The binder, a nanobody, covered a surface of beta strands and adjoining loops on the UPF0235 protein DEP26_05345 from the Parcubacteria group, where exposed hydrophobic side chains lay among charged ones. All structures and effects on binding described here were computed, not measured.

The target, possibly one domain of the protein: MILTLFVKPNARENAILEWVDKDTLKVSVKATPEKGKANKELIQFLSNEWNIPKSAIVITRGITAKIKQLTISNEYQKQLKQKHPS

The starting nanobody: EVQLVESGGGLVQPGGSLRLSCAASGVTAKNYVFGWFRQAPGKGREFVATHLNSAFIIRTNYADSVKGRFTISRDNAGNSVYLQMNSLRAEDTAVYYCLFNDLGPEDPRKPTKYWGQGTQVTVSS

A model of the two together, with the target as the first chain:
Amino acid sequence: MILTLFVKPNARENAILEWVDKDTLKVSVKATPEKGKANKELIQFLSNEWNIPKSAIVITRGITAKIKQLTISNEYQKQLKQKHPS
Amino acid sequence: EVQLVESGGGLVQPGGSLRLSCAASGVTAKNYVFGWFRQAPGKGREFVATHLNSAFIIRTNYADSVKGRFTISRDNAGNSVYLQMNSLRAEDTAVYYCLFNDLGPEDPRKPTKYWGQGTQVTVSS
Repeated sequence: MILTLFVKPNARENAILEWVDKDTLKVSVKATPEKGKANKELIQFLSNEWNIPKSAIVITRGITAKIKQLTISNEYQKQLKQKHPS
Repeated sequence: EVQLVESGGGLVQPGGSLRLSCAASGVTAKNYVFGWFRQAPGKGREFVATHLNSAFIIRTNYADSVKGRFTISRDNAGNSVYLQMNSLRAEDTAVYYCLFNDLGPEDPRKPTKYWGQGTQVTVSS
């Protein structure tokens, strides 16, 4: 499962702000955007939010940018679809 | 201010085709989604198609009900977005709305989502 994330760093809260479409979401993280701090916090937040292990969440593109491409292990794909707001 | 104007709606027979256009003005964003949504009478607004434009990714998404029949596209300048609708069915009858979604606005107080006024599509024999 491949997701595109638009990340707002330096936010007041970690949150899923909006599902833009079925494969694209906007998220906020409290961490600064530099040197992967936002990436670590993002993975931790999503792991907790979706109740999946951190190892199931891999940033495959845009590691240093506000635009991330994530790969989620296929075994958790049904879990994520149930948590997708409609 | 972003403004969106839809056009190209009309009456068409089942199995026919229409092409919707959405002319956008005031767009300065580098990372954004254009989308088409529709609303049939008595129903909520429903996702149809999206076109993501960003530095790393250009991608389209479709509702399952329109896959293989509808195609979203954008002109080279990025000022217009289109929805080619083929093999139209009665169930496609709705008001179609264009969406612009700014994925990285510089001013957090400004809206990120902008909607057009809609264009009516009616599929009837």

Numbering runs sequentially along each chain rather than by an antibody scheme. Each step began from the best design so far, the parent.

## Step 1: position 103

The first change was L to G at position 103 in CDR3, where leucine lay against the target's F6, V20 and K26. Once it was introduced, the nanobody became a tighter binder in the prediction, and this variant became the parent. Glycine only grazed F6, but the binder's V33 now reached that ring and its N101 met target V20. Removing the side chain probably let its neighbours settle closer.

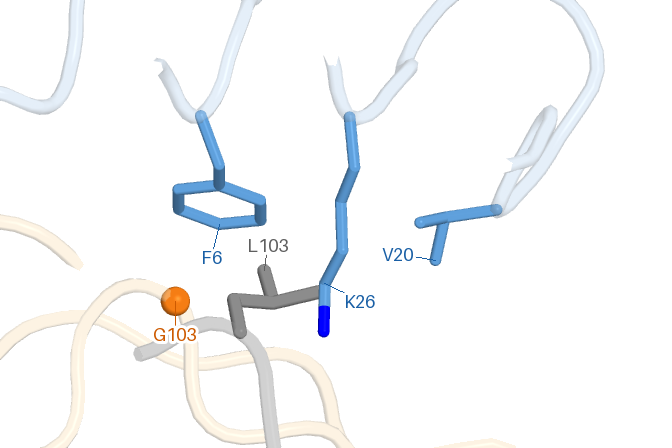
L to G at position 103 beside target F6, V20 and K26, with the old side chain gray, the new one orange and target residues blue. Each close-up shows one of several predicted models, with close polar atoms joined by dashes; the text counts only contacts that most of the models share.

## Step 2: position 32

Y to D at position 32 replaced a CDR1 tyrosine that just brushed target F6. With aspartate, predicted binding came out about equal to the parent's, and the change was not kept. The new contact was equally faint, suggesting that the ring had contributed little.

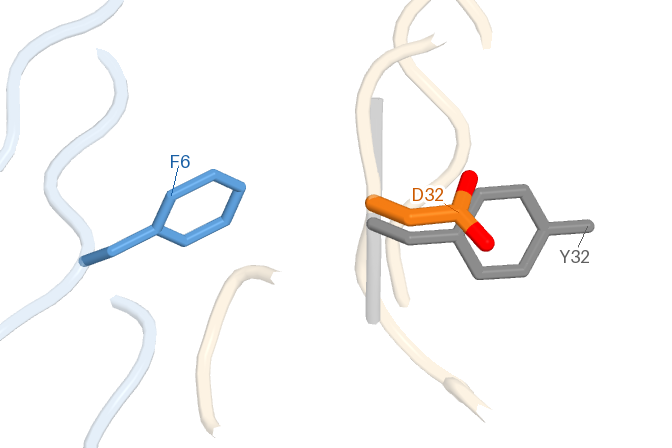
Y to D at position 32 near target F6.

## Step 3: position 103

G to P at position 103 altered the glycine skimming target F6. In this variant, the modelled association was far weaker than in the parent, with no reliable placement of the binder. Proline's constrained backbone may have prevented a loop shape that glycine allowed.

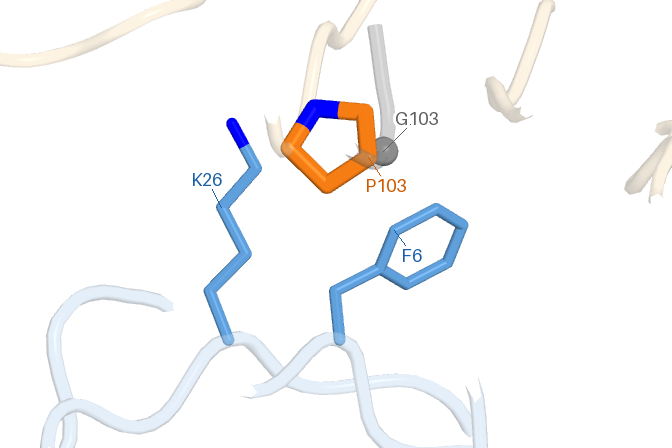
G to P at position 103 with target F6 and K26.

## Step 4: position 101

N to D at position 101 replaced a CDR3 amide that hydrogen-bonded to the target's E18 and K26 and rested on V20. Relative to the parent, it was predicted to disfavor complex formation. Aspartate formed a salt bridge with K26 but brought negative charge close to E18. A neutral amide probably suited this oppositely charged pair better.

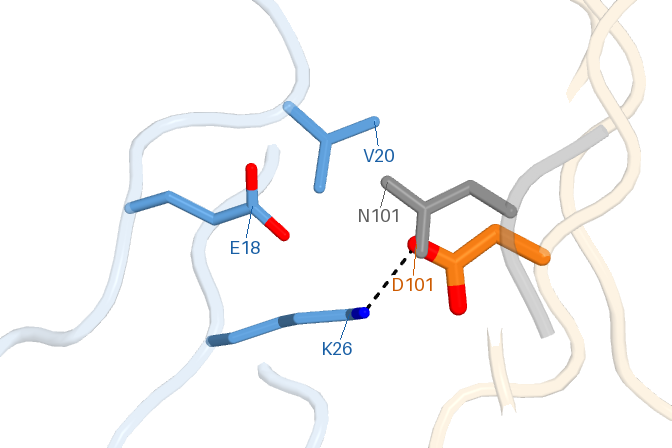
N to D at position 101 among target E18, V20 and K26.

## Step 5: position 54

S to W at position 54 enlarged a CDR2 residue sitting against target I67. Set against the parent, the variant's computed binding was far inferior. No dependable complex emerged, though the indole may simply have lacked room.

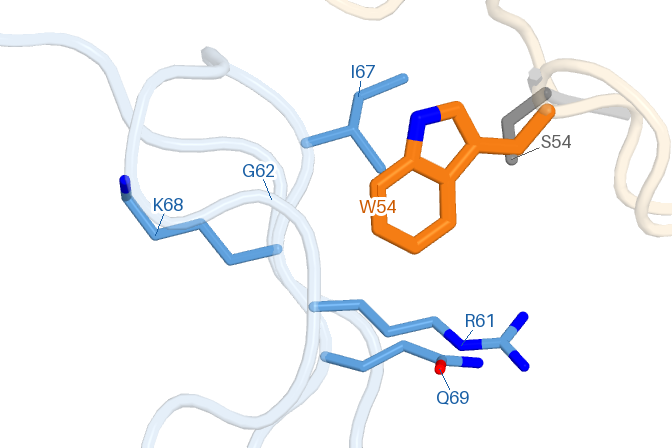
S to W at position 54 with target R61, I67 and Q69.

## Step 6: CDR2 and CDR3

This step combined L to R at position 52, F to Q at 56, R to H at 59 and D to L at 102. On the target, the leucine had touched T4, F6 and T24, and the phenylalanine R61, G62 and I67; the arginine had bonded to T4, and the aspartate's backbone to K26. Once these changes were introduced, the nanobody became a much weaker predicted binder. Its position was uncertain, and although a charge beside target F6 was a plausible cost, no single change could be blamed.

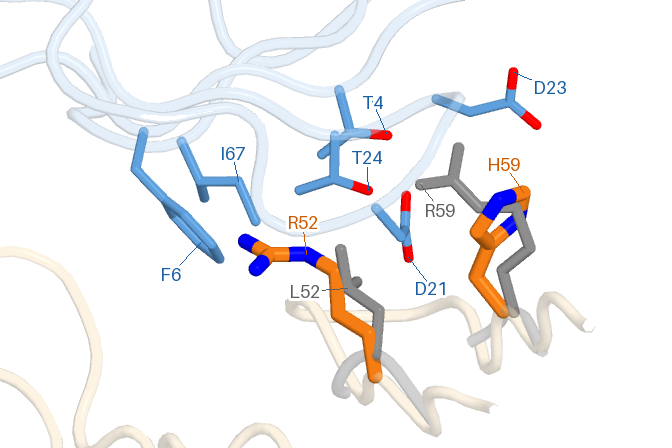
L to R at position 52 and R to H at 59, laid onto the parent's pose near target T4, F6 and D23.

## Step 7: CDR1 and CDR3

N to D at position 31 came with N to L at 101, D to R at 102 and G to D at 103. The old residues had met, respectively, the target's I67, the E18 and K26 pair, K26 and, faintly, F6. With these changes, modelled binding came out weaker than for the parent. The new leucine contacted target F6, V20 and K26, but the hydrogen bonds from positions 101 and 102 vanished, perhaps outweighing that packing.

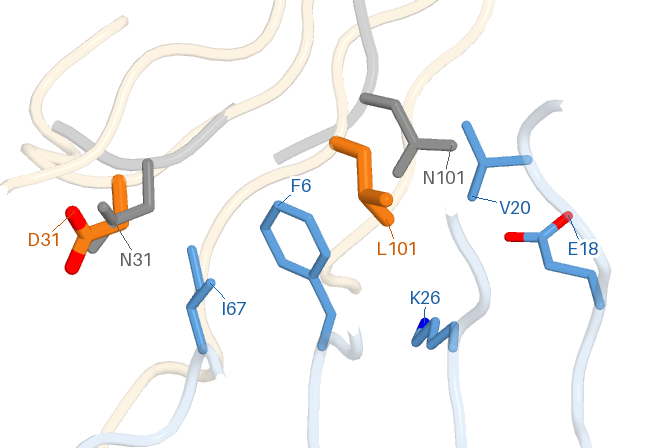
N to L at position 101 and N to D at 31 with target F6, E18, V20, K26 and I67.

## Step 8: position 103

G to I at position 103 put a branched side chain where glycine had hardly reached target F6. In this variant, the predicted association was weaker than in the parent. Isoleucine pressed against F6, while the binder's V33 lost that ring and its D102 and T112 lost their bonds to target K26. As with leucine, bulk here apparently cost the neighbours their contacts.

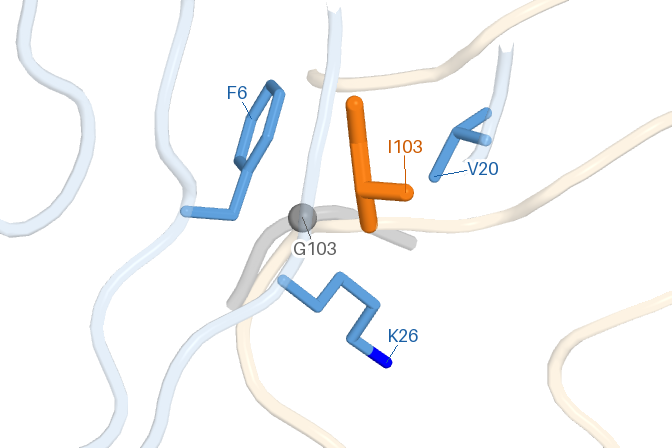
G to I at position 103 beside target F6, V20 and K26.

## Step 9: all three CDRs

The changes were A to S at position 29, I to E at 57, G to L at 103 and K to R at 113. The alanine had no consistent partner; on the target, the isoleucine touched T4 and Q69, the glycine grazed F6, and the lysine paired with E18. Relative to the parent, the set seemed to disfavor the modelled complex. Arginine preserved the salt bridge, but glutamate traded packing for a hydrogen bond to T4, and binder V33 again lost F6. Reduced hydrophobic contact was a likely cause.

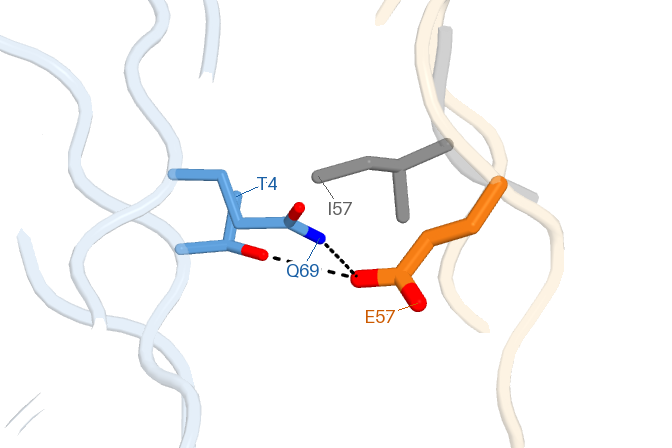
I to E at position 57 with target T4 and Q69.

## Step 10: position 56

F to L at position 56 removed a ring lying on the target's R61, G62 and I67. Compared with the parent, predicted binding was indistinguishable, and phenylalanine stayed. Leucine only skimmed this patch, so close aromatic packing there appeared dispensable.

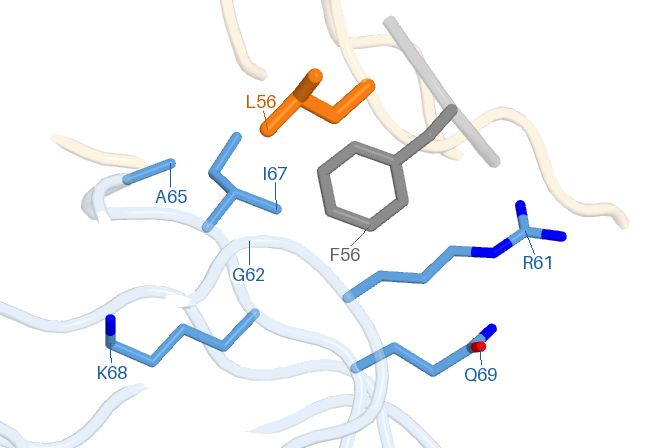
F to L at position 56 near target R61, G62, A65 and I67.

## Step 11: position 59

R to Y at position 59 replaced the CDR2 arginine that hydrogen-bonded to target T4 and leaned on D23. Once tyrosine was introduced, the nanobody became a far weaker binder in the calculation and could not be placed reliably. The target's acidic D21 and D23 probably favored a flexible cation over a neutral ring.

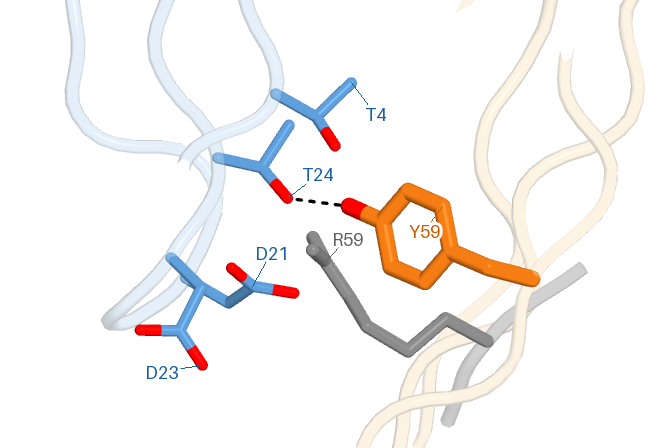
R to Y at position 59 with target T4, D21, D23 and T24.

## Step 12: CDR2 and CDR3

L to F at position 52 accompanied F to W at 56, D to G at 102 and T to I at 112. The first two had covered the patches around target F6 and I67, and the others had hydrogen-bonded to target K26. With these changes, computed binding came out far weaker than for the parent. No trustworthy pose remained to distinguish crowding in CDR2 from lost bonds in CDR3.

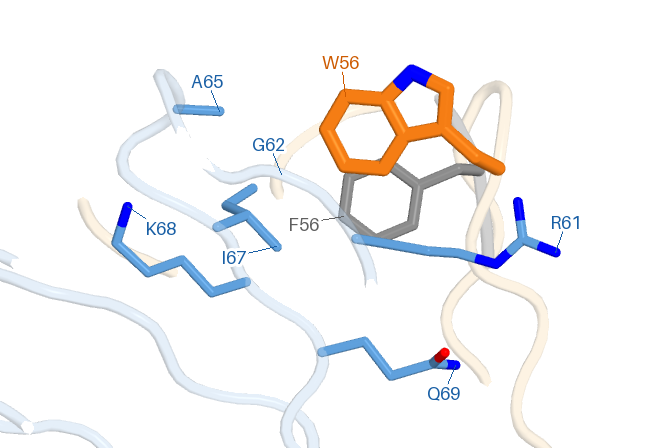
F to W at position 56 beside target R61, G62 and I67.

## Step 13: position 104

G to L at position 104 added a side chain to a CDR3 site without a lasting target contact. In this variant, the predicted association was stronger than in the parent, and the change was carried forward. Leucine settled against the target's F6 and K66, although binder T112 lost its bond to K26. It probably buried more of F6 without the crowding suspected at position 103.

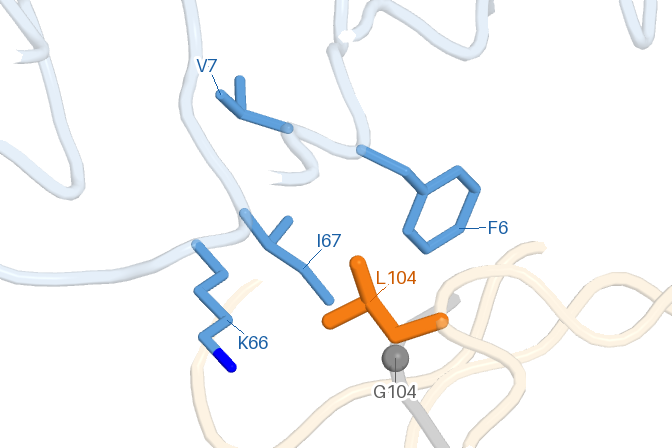
G to L at position 104 with target F6, V7, K66 and I67.

## Step 14: CDR2 and CDR3

This step joined F to L at position 56, R to K at 59, T to S at 112 and K to R at 113. On the target, the old residues had respectively covered R61 and I67, bonded to I2, T4 and D23, brushed K26, and paired with E18. Relative to the parent, the set was predicted to favor complex formation, and all four were kept. Lysine held T4 and D23 and added a hydrogen bond to T24, serine bonded to K26, and arginine retained E18. Leucine had been neutral alone, so the polar adjustments may have mattered more, but none was isolated.

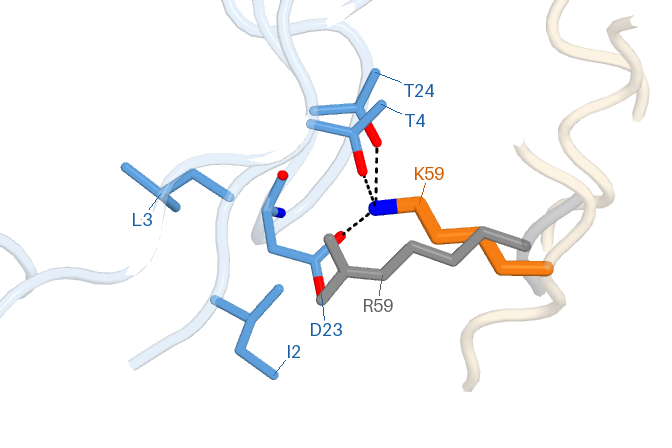
R to K at position 59 among target I2, T4, D23 and T24.

## Step 15: across CDR3

The changes were L to I at position 99, N to H at 101, L to W at 104 and R to N at 113. In order, these sites had grazed target V20, bridged E18 and K26, covered F6 and K66, and paired with E18. Set against the parent, the variant's modelled binding was far inferior. Tryptophan spread over target F6, V7, K8 and K26, but the E18 salt bridge disappeared, as did the K26 bonds from positions 101 and 102. The packing apparently could not compensate.

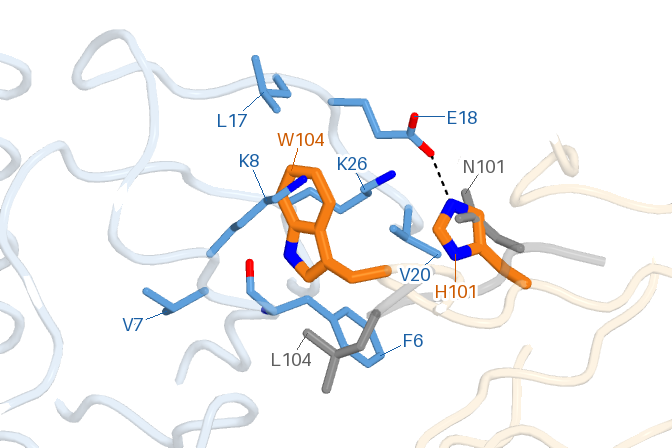
L to W at position 104 and N to H at 101 with target F6, K8, E18 and K26.

## Step 16: position 52

L to F at position 52 enlarged a side chain resting on target T4 and F6. Once it was introduced, the nanobody became a weaker predicted binder than the parent. The ring also reached target T24 and I67, but binder I57 lost target I67 and K68, and binder K59 lost its bond to the backbone of target D23. The larger residue probably displaced its neighbours.

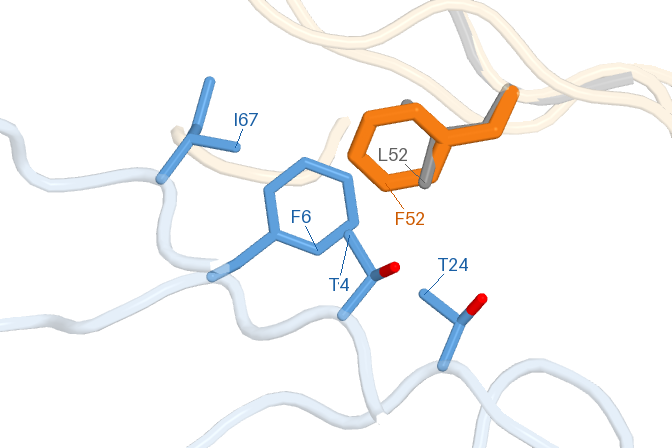
L to F at position 52 against target T4, F6, T24 and I67.

## Step 17: all three CDRs

F to L at position 34 came with I to E at 57, N to D at 101 and G to L at 103. The phenylalanine had no regular target contact; the isoleucine touched target T4 and I67 through Q69, the asparagine bridged E18 and K26, and the glycine skimmed F6 and K26. With these changes, expected binding came out much weaker than for the parent. Glutamate made only a hydrogen bond to T4, aspartate faced E18, and binder V33 lost F6, suggesting that liabilities seen earlier had accumulated.

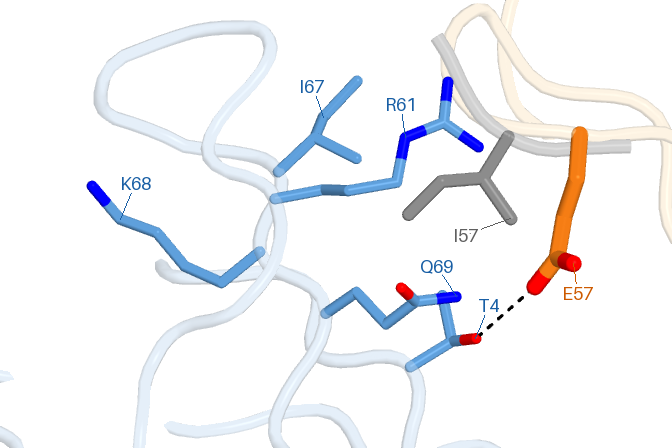
I to E at position 57 with target T4, I67, K68 and Q69.

## Step 18: CDR1 and CDR3

This step combined V to E at position 33, G to S at 103, S to G at 112 and R to K at 113. On the target, valine had covered F6 and V20, glycine had brushed F6 and K26, serine had bonded to K26, and arginine had paired with E18. In this variant, the computed association was far weaker than in the parent, with no credible binding geometry. Glutamate on the hydrophobic patch was a likely culprit, though untested alone.

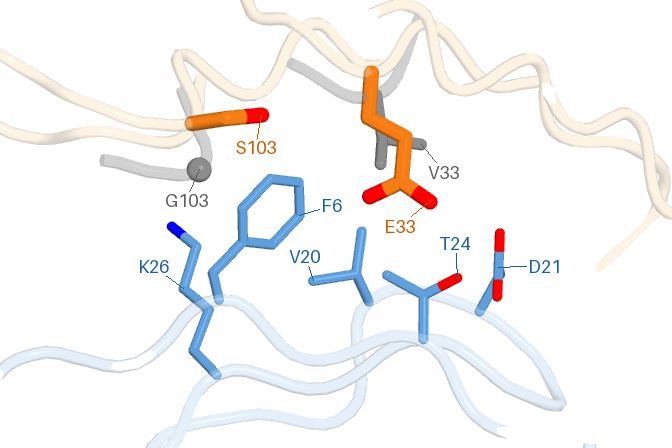
V to E at position 33 and G to S at 103, laid onto the parent's pose near target F6, V20 and K26.

## What the predictions favored

The best design came from step 14 and carried L56, K59, G103, L104, S112 and R113. Its predicted binding ranked far above the start's, with a moderately confident interface.

Its sequence: EVQLVESGGGLVQPGGSLRLSCAASGVTAKNYVFGWFRQAPGKGREFVATHLNSALIIKTNYADSVKGRFTISRDNAGNSVYLQMNSLRAEDTAVYYCLFNDGLPEDPRKPSRYWGQGTQVTVSS

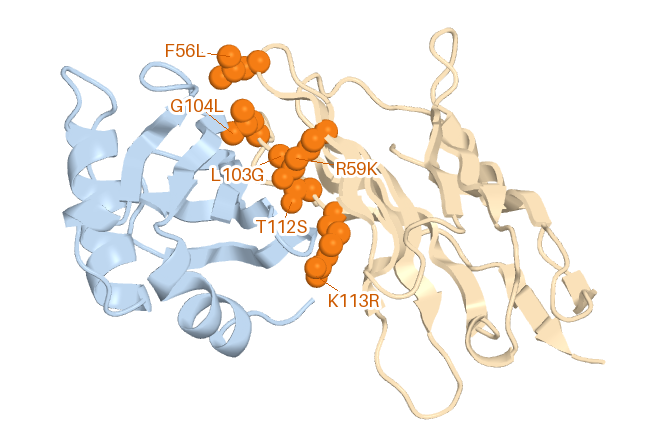
The whole final complex, with the target pale blue, the binder pale orange and side chains differing from the start as orange spheres.

The predictions favored medium-sized aliphatic side chains over the target's F6, V20 and I67, supplied by the binder's V33, L52, I57 and L104. Glycine at 103 and serine at 54 seemed to leave room for that packing, while position 56 accepted leucine or phenylalanine.

Around this patch, they favored matched polar partners: a flexible cation at binder position 59 for target T4 and D23, a neutral amide at 101 between target E18 and K26, and, less directly tested, a hydroxyl at 112 for K26 and a cation at 113 for E18. They disfavored aromatic rings at 52, 54 and 59, bulk or proline at 103, and an acid at 101. Acids at 33 and 57 also looked best avoided, although they appeared only alongside other changes.